Mutating a minibinder against a bacterial YubB ferredoxin-like domain-containing protein

The binder covers a varied surface of its target, a bacterial YubB ferredoxin-like domain-containing protein. One part is helical and rich in aromatic side chains. Another consists of loops that expose backbone groups, bordered by acidic residues.

Target sequence: MKYCFVEFQVDDSKIFNALCKVFNEIKKDKDNNSWRNEEDWLIFFDRKALSHFWWPSEEEETEHFRRWFATPVEQRWTDPSLETPWDFYSMFDAFQNGEYQLIACRMVSTNRARLEFEPFSYPYGGTGAIQALVESFDFVIIAEDDGIEYTKFNL

Starting 90-residue minibinder: SLEELIEPFGRNAHEAEDRFQKLRKAVELLKANPGSDDPRVVRVREGLARTLSEDILRFLYDPAAGDENGNVDEDKFDAFVAEIRSVVES

In silico complex, binder last:
């Protein structure tokens, strides 16, 4: 394998081009370690894409973290009552913090594409932010290679 | 700075979960492949060896440690660290 990746089905090239545009802007800020204001990312996402994210009030966020910290660590990710969508701004924080280089957003066949990345540490910030970005554009993820294993997703 | 990098991580439950999940997967790969020369396994072993700082492992194990009351179960954490050291040294 040349690069790690998240692979997804593409059924609309205009939406894919919009995803690639924001991916390349994230890559630009990450490569330069010079991050724009978090509100500046909103322009890359239409209302449907933004609806994929969690937009908590201060009270909702405080209560969620209180519950999260009160839950024993071995139970936190298996408790469905703690599951939320990604917070929009937190997704960009995860891109900033992730110990990997973003490589490319490209088609690999007539109807499949990859977001390619390369970790320089293990563990590295995970693939969750990359998956959240892809899914916010309504693409279905079908596989990933996270540097540890290749995983095929069921539709 | 390190404080700036840590602060956002500590406020992002999804990122903390992702890092912990990837750590667990790395450990399981090494346990299944002791002494392997497979380039992927070697990369993961060397990468995990670089993260053997107890402070970093404590944060990855429980990002809430030290925030409220230091509610980490020290026996479970010690077992976690011992497991990681064991697989890295294999």
């Amino acid at each position: 394998m040349k690069y790690c990746f998240v692979e997804f089905q593409v059924d609309d090239s205009k939406i894919f081009n919009a995803l690639c545009k924001v991916f390349n802007e994230i890559k630009k800020d990450k490569d330069n370690n010079s991050w724009r204001n978090e509100e500046d990312w909103l322009i890359f996402f239409d209302r449907k894409a933004l609806s994929h994210f969690w937009w908590p009030s201060e009270e909702e966020e405080t209560e969620h973290f209180r519950r999260w910290f009160a839950t024993p660590v071995e139970q936190r990710w298996t408790d469905p009552s703690l599951e939320t969508p990604w917070d929009f701004y937190s997704m960009f924080d995860a891109f900033q913090n992730g110990e990997y280089q973003l490589i490319a957003c490209r088609m690999v066949s007539t109807n499949r594409a990859r977001l390619e990345f390369e970790p320089f540490s293990y563990p590295y910030g995970g693939t969750g932010a990359i998956q959240a970005l892809v899914e916010s554009f309504d693409f279905v993820i079908i596989a990933e290679d996270d540097g540890i294993e290749y995983t095929k997703f069921n539709l | 700075s390190l404080e700036e990098l840590i602060e956002p991580f500590g406020r992002n439950a999804h990122e903390a979960e992702d890092r912990f999940q990837k750590l667990r997967k790395a450990v399981e790969l090494l346990k299944a492949n002791p002494g392997s020369d497979d380039p992927r396994v070697v990369r993961v072993r060397e990468g995990l060896a670089r993260t053997l700082s107890e402070d970093i492992l404590r944060f990855l194990y429980d990002p809430a440690a030290g925030d409220e009351n230091g509610n980490v179960d020290e026996d479970k954490f010690d077992a976690f660290v011992a497991e990681i050291r064991s697989v890295v040294e294999s």

All structures and binding effects here are computed predictions, not experimental results. Each mutant is compared with the parent, the best design so far, and only mutations that improve on it are carried forward.

The p.Ala13Ser + p.Phe20Trp mutant shows essentially unchanged predicted binding. In the binder's second helix, Ser13 still rests against target Trp68 and adds a hydrogen bond to His64, while Trp20 reaches target Val73, Glu74 and Trp77. The extra contacts bring no evident benefit, and the parent stays.

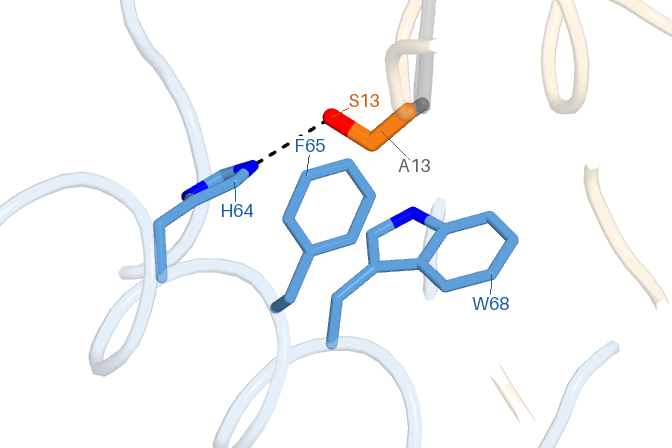
Close-up of p.Ala13Ser with target His64, Phe65 and Trp68, showing the old side chain in gray, the new in orange and target residues in blue. The close-ups each come from a single predicted structure, whose polar contacts are dashed; the text follows the consensus of the predictions, so the two can differ.

The binder with p.Ala65Tyr + p.Gly66Ile is expected to bind more avidly than the parent. Neither loop position previously holds a steady contact. Now Ile66 lies against target Phe69 and hydrogen-bonds through its backbone to Arg76, while Tyr65 grazes target Val73. Larger side chains plausibly suit this hydrophobic patch, and both are kept.

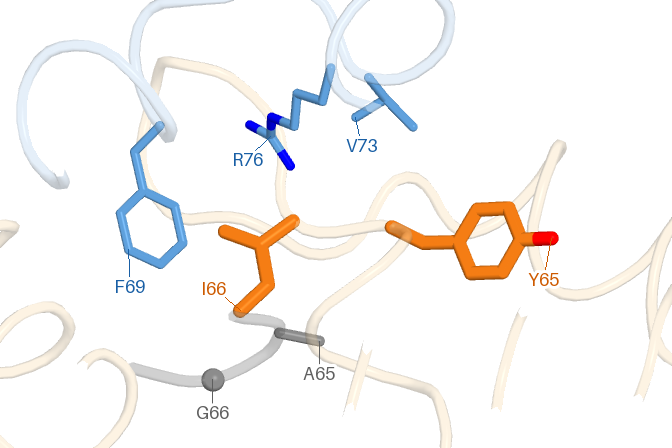
Mutations p.Ala65Tyr + p.Gly66Ile with target Phe69, Val73 and Arg76, the old binder overlaid on the new pose.

Mutant p.His14Asn + p.Glu17Gln behaves in the model much like the parent. In the second helix, Asn14 preserves histidine's hydrogen bonds to the backbone of target Thr84 and Pro85, though not to the threonine side chain. Gln17 meets target Trp77 as glutamate does. These conservative changes are not adopted.

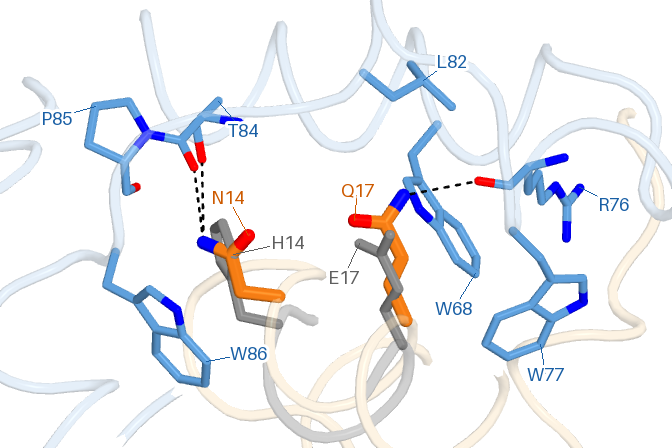
Mutations p.His14Asn + p.Glu17Gln with target residues including Trp77, Thr84, Pro85 and Trp86.

Next to the parent, p.Glu17Lys + p.Lys22Gln is predicted to bind better. Lys17 stays against target Trp77. Further along the helix, position 22 trades salt bridges with target Glu144 and Asp146 for hydrogen bonds to the backbone of Tyr124, Gly125 and Gly126. An amide, both donor and acceptor, may fit this loop well, but the two mutations are not separated. Both enter the parent.

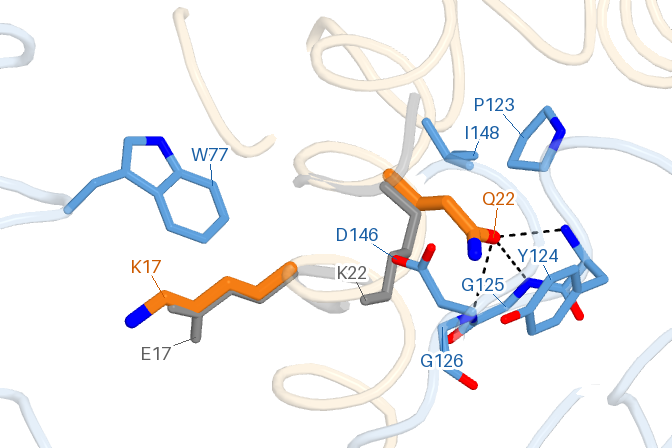
Mutations p.Glu17Lys + p.Lys22Gln with target Trp77, Pro123 to Gly126, Asp146 and Ile148.

Were the binder to take on p.Lys17Glu + p.Tyr65Ala, the predicted result would be a loss of binding. Both restore starting residues. Glu17 shifts from target Trp77 to Trp68, and Ala65 loses the contact that tyrosine now makes with target Val73. At least one of Lys17 and Tyr65 therefore seems useful, and both remain.

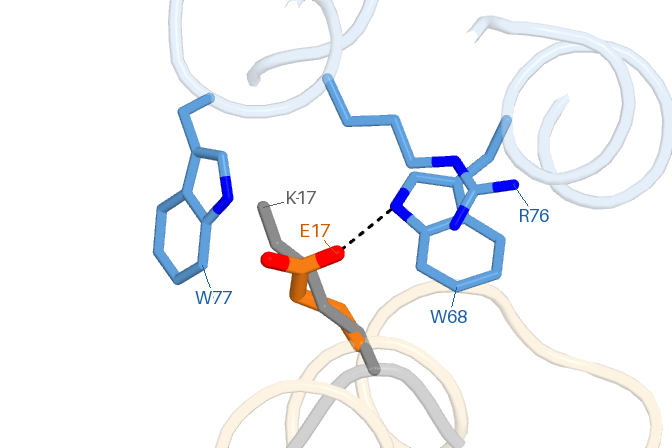
Mutation p.Lys17Glu with target Trp68, Arg76 and Trp77.

Relative to the parent, p.His14Asn + p.Gln21Arg is computed to bind better. Asn14 again bonds to the backbone of target Thr84 and Pro85. Arg21 reaches target Trp77, whereas glutamine has no steady partner. Arginine often sits favorably against aromatic rings, which may explain the gain, although it is never tested alone. This mutant becomes the parent.

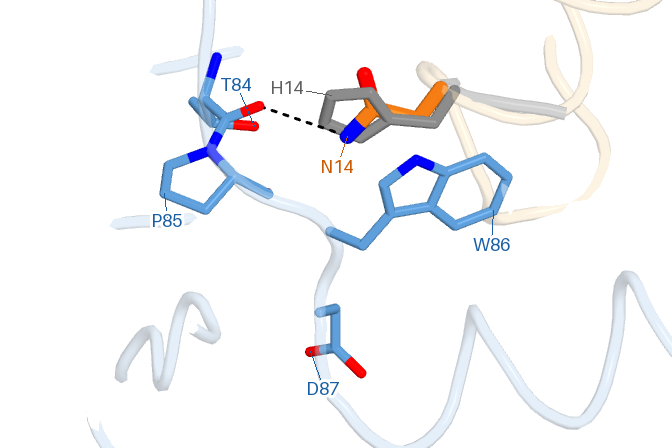
Mutation p.His14Asn with target Thr84, Pro85, Trp86 and Asp87.

The p.Phe20Gln + p.Leu52Ser mutant shows poorer predicted binding. Binder Phe20 now leans on target Trp77, and glutamine keeps that contact with less nonpolar surface. Position 52, in the third helix, has no steady target contact either way, so any effect of serine is presumably indirect.

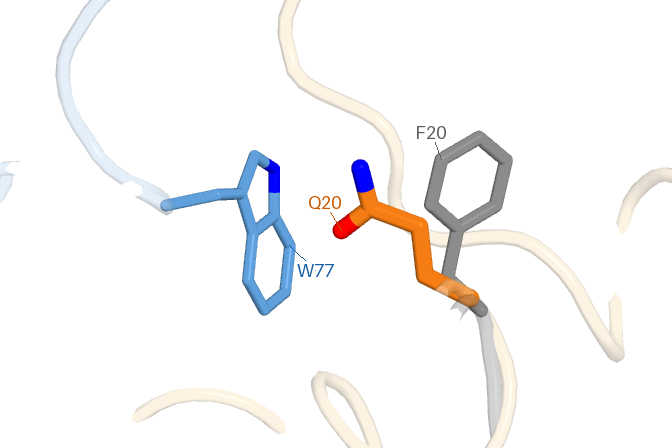
Mutation p.Phe20Gln with target Trp77.

The binder with p.Asn12Arg + p.Gln22Ala is expected to bind less avidly than the parent. Asn12, in the loop before the second helix, nestles against target Trp86 and bonds to the Ser90 backbone; arginine does neither. Ala22 lacks the amide that bonds to target Tyr124, Gly125 and Gly126. Either loss could account for the decline.

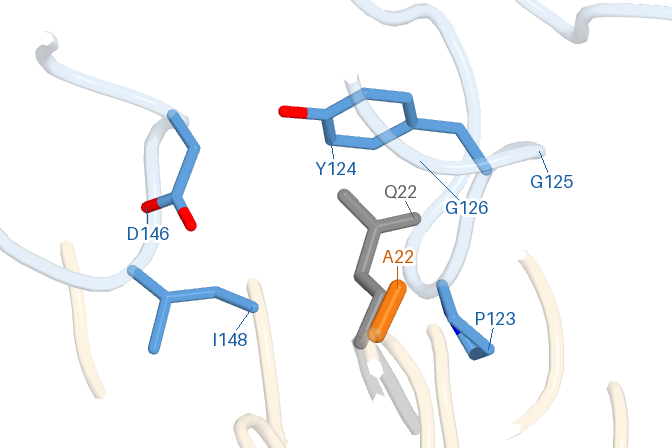
Mutation p.Gln22Ala with target Pro123 to Gly126, Asp146 and Ile148.

Mutant p.Phe20Gln + p.Arg43Lys behaves as a compromised binder in the model. In the third helix, Lys43 retains the salt bridge to target Glu118 but drops arginine's hydrogen bond to the Pro119 backbone. Gln20 again replaces a ring beside target Trp77, so the cost may arise at either site.

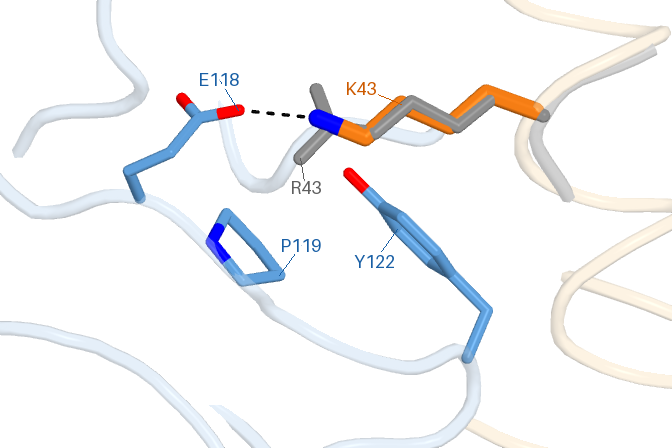
Mutation p.Arg43Lys with target Glu118, Pro119 and Tyr122.

Next to the parent, p.Asn14Ser + p.Tyr65Phe is predicted to bind worse. Ser14 still touches target Trp86 but appears too short to bond to the backbone of Thr84 and Pro85, which histidine and asparagine both reach. Phe65 keeps the contact with target Val73, though its missing hydroxyl could also matter.

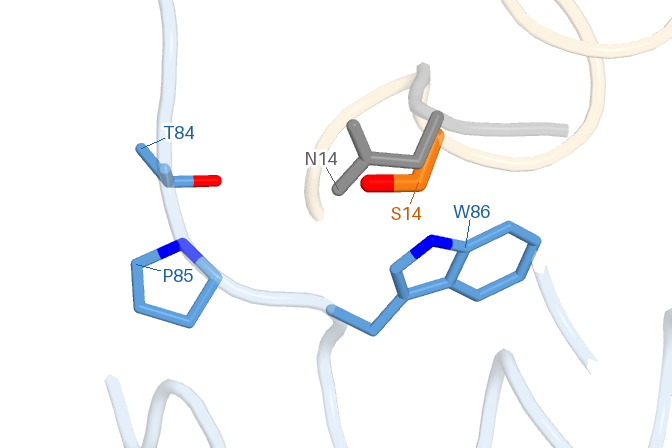
Mutation p.Asn14Ser with target Thr84, Pro85 and Trp86.

Were the binder to acquire p.Leu29Phe + p.Arg43Lys, modelled binding would weaken. Phe29, in the second helix, meets target Ile148 just as leucine does. This time Lys43 keeps the bond to target Pro119 but loses Glu118 and Tyr122. Lysine's single amine seems unable to cover everything that arginine's broad guanidinium group reaches.

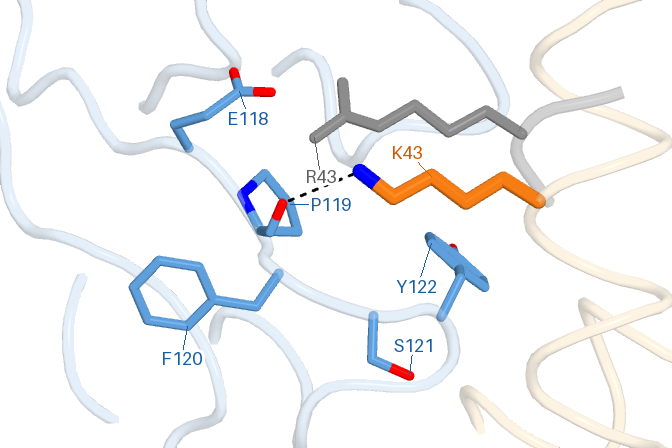
Mutation p.Arg43Lys with target Glu118 to Tyr122.

Relative to the parent, p.Phe9Tyr + p.Asn12Arg is computed to bind worse. In the first helix, Phe9 sits among target Phe65, Trp68 and Phe69. Tyrosine retains only Phe65, perhaps because its hydroxyl suits this nonpolar cluster poorly. Arg12 also gives up target Trp86 and Ser90, merely brushing Asn97.

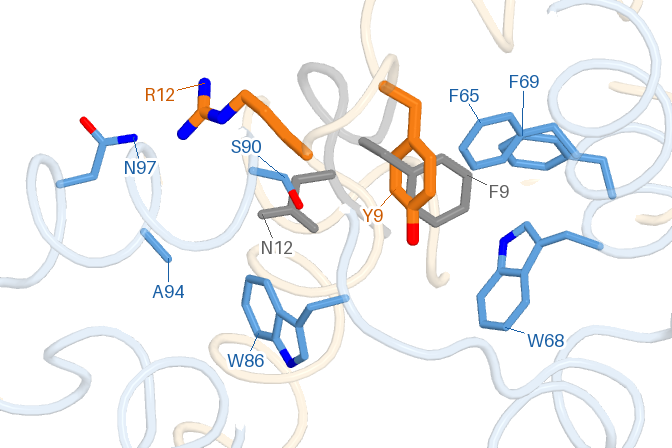
Mutations p.Phe9Tyr + p.Asn12Arg with target residues including Phe65, Trp68, Phe69, Trp86 and Ser90.

The p.Lys17Ser + p.Lys25Gln mutant shows poorer binding in the prediction. The short Ser17 loses target Trp77 and scarcely reaches Trp68. On the same helix, Gln25 stays beside target Ile148 but cannot form lysine's salt bridges with Asp146 and Glu149. Lost reach and lost charge are both plausible causes.

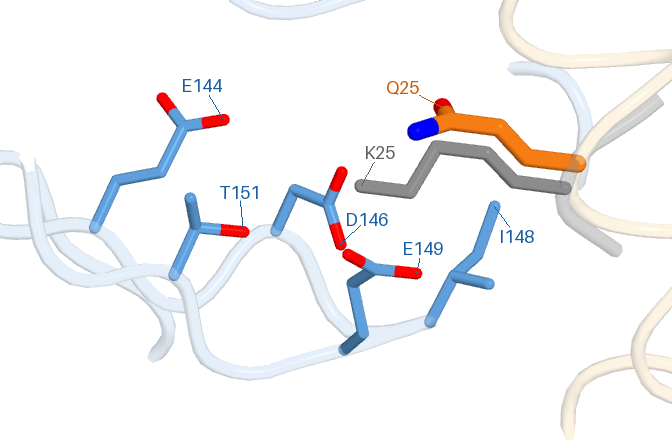
Mutation p.Lys25Gln with target Glu144, Asp146, Ile148, Glu149 and Thr151.

The binder with p.Asn12Arg + p.Phe20Gln is expected to hold the target less tightly than the parent. Arg12 again forfeits target Trp86 and Ser90, while Gln20 remains against target Trp77. Binder Arg19 gains a salt bridge to target Glu99, which apparently does not compensate.

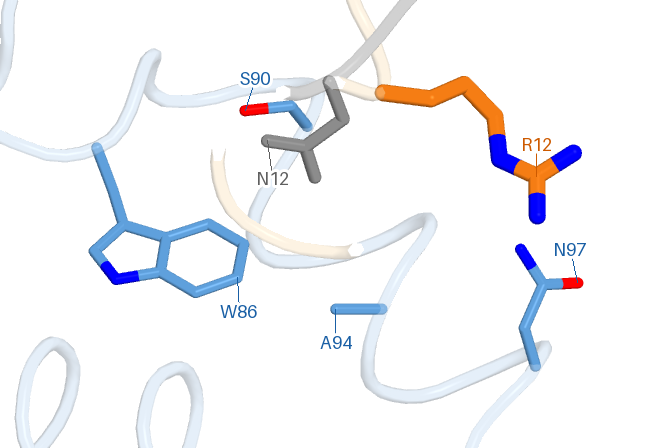
Mutation p.Asn12Arg with target Trp86, Ser90, Ala94 and Asn97.

Mutant p.Phe20Gln + p.Leu29Phe is modelled as a weaker binder. The two positions keep their respective target partners, Trp77 and Ile148, so their own contacts do not explain the result. Nearby, binder Lys17 loses target Trp68 and binder Gln22 loses target Ile148, suggesting that the helix sits differently.

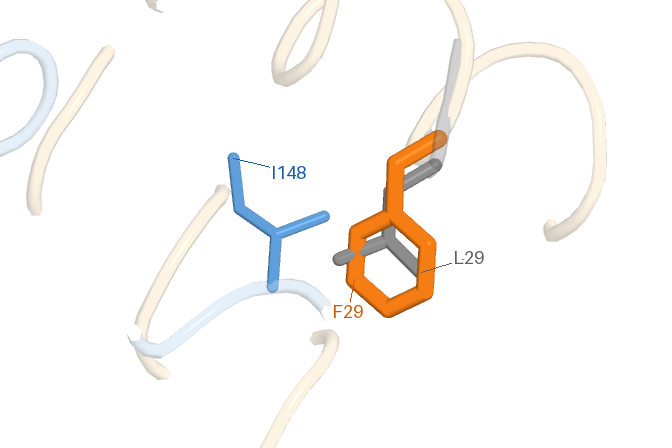
Mutation p.Leu29Phe with target Ile148.

Next to the parent, p.Asp62Gly + p.Glu68Ala is predicted to bind worse. Gly62 loses aspartate's hydrogen bond to target Trp77, and Ala68 swaps packing against target Phe69 for a backbone hydrogen bond. In the same binder loop, Pro63 and Ala64 release target Trp77 and Arg76 respectively, possibly because glycine loosens the loop.

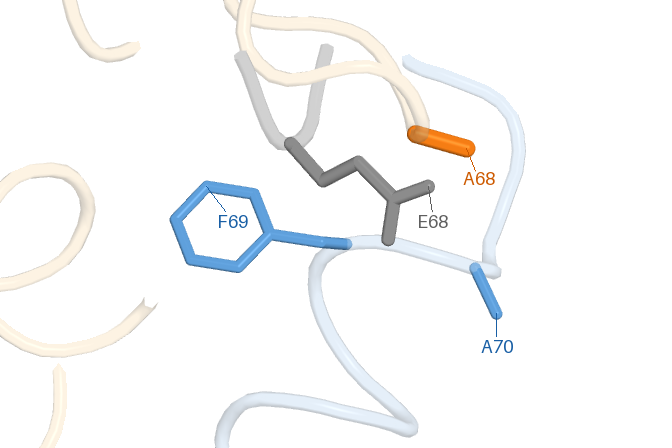
Mutation p.Glu68Ala with target Phe69 and Ala70.

The best design overall carries p.His14Asn + p.Glu17Lys + p.Gln21Arg + p.Lys22Gln + p.Ala65Tyr + p.Gly66Ile. It is predicted to bind far better than the starting design, and its interface is modelled with confidence.

Final sequence: SLEELIEPFGRNANEAKDRFRQLRKAVELLKANPGSDDPRVVRVREGLARTLSEDILRFLYDPAYIDENGNVDEDKFDAFVAEIRSVVES

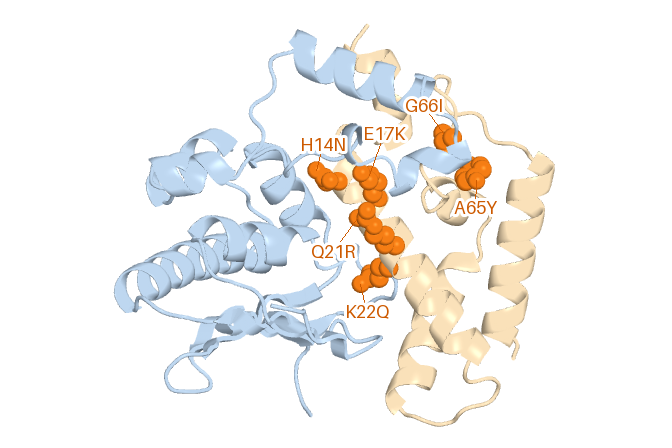
The final complex, with the target in pale blue, the binder in pale orange and side chains that differ from the start as orange spheres.

On the target's aromatic helices, the predictions favor rings and long side chains. Binder Phe9 sits among target Phe65, Trp68 and Phe69, while binder Lys17, Phe20 and Arg21 gather around target Trp77, to which binder Asp62 hydrogen-bonds. The bulky binder pair Tyr65 and Ile66 is also favored, although Ile66 holds no steady contact in the final complex.

Along the target's exposed backbone, the predictions favor amides at binder positions 12, 14 and 22. At the acidic border they favor keeping positive charge, with binder Lys25 facing target Asp146 and Glu149, and binder Arg43 facing target Glu118.

Mutants predicted to bind worse include those with tyrosine at binder position 9, arginine at 12, glutamine at 20 or 25, phenylalanine at 29, lysine at 43, or very small residues at 14, 17, 22, 62 or 65. Because every mutation comes paired with another, these are changes to treat with caution, and their individual effects remain inferences.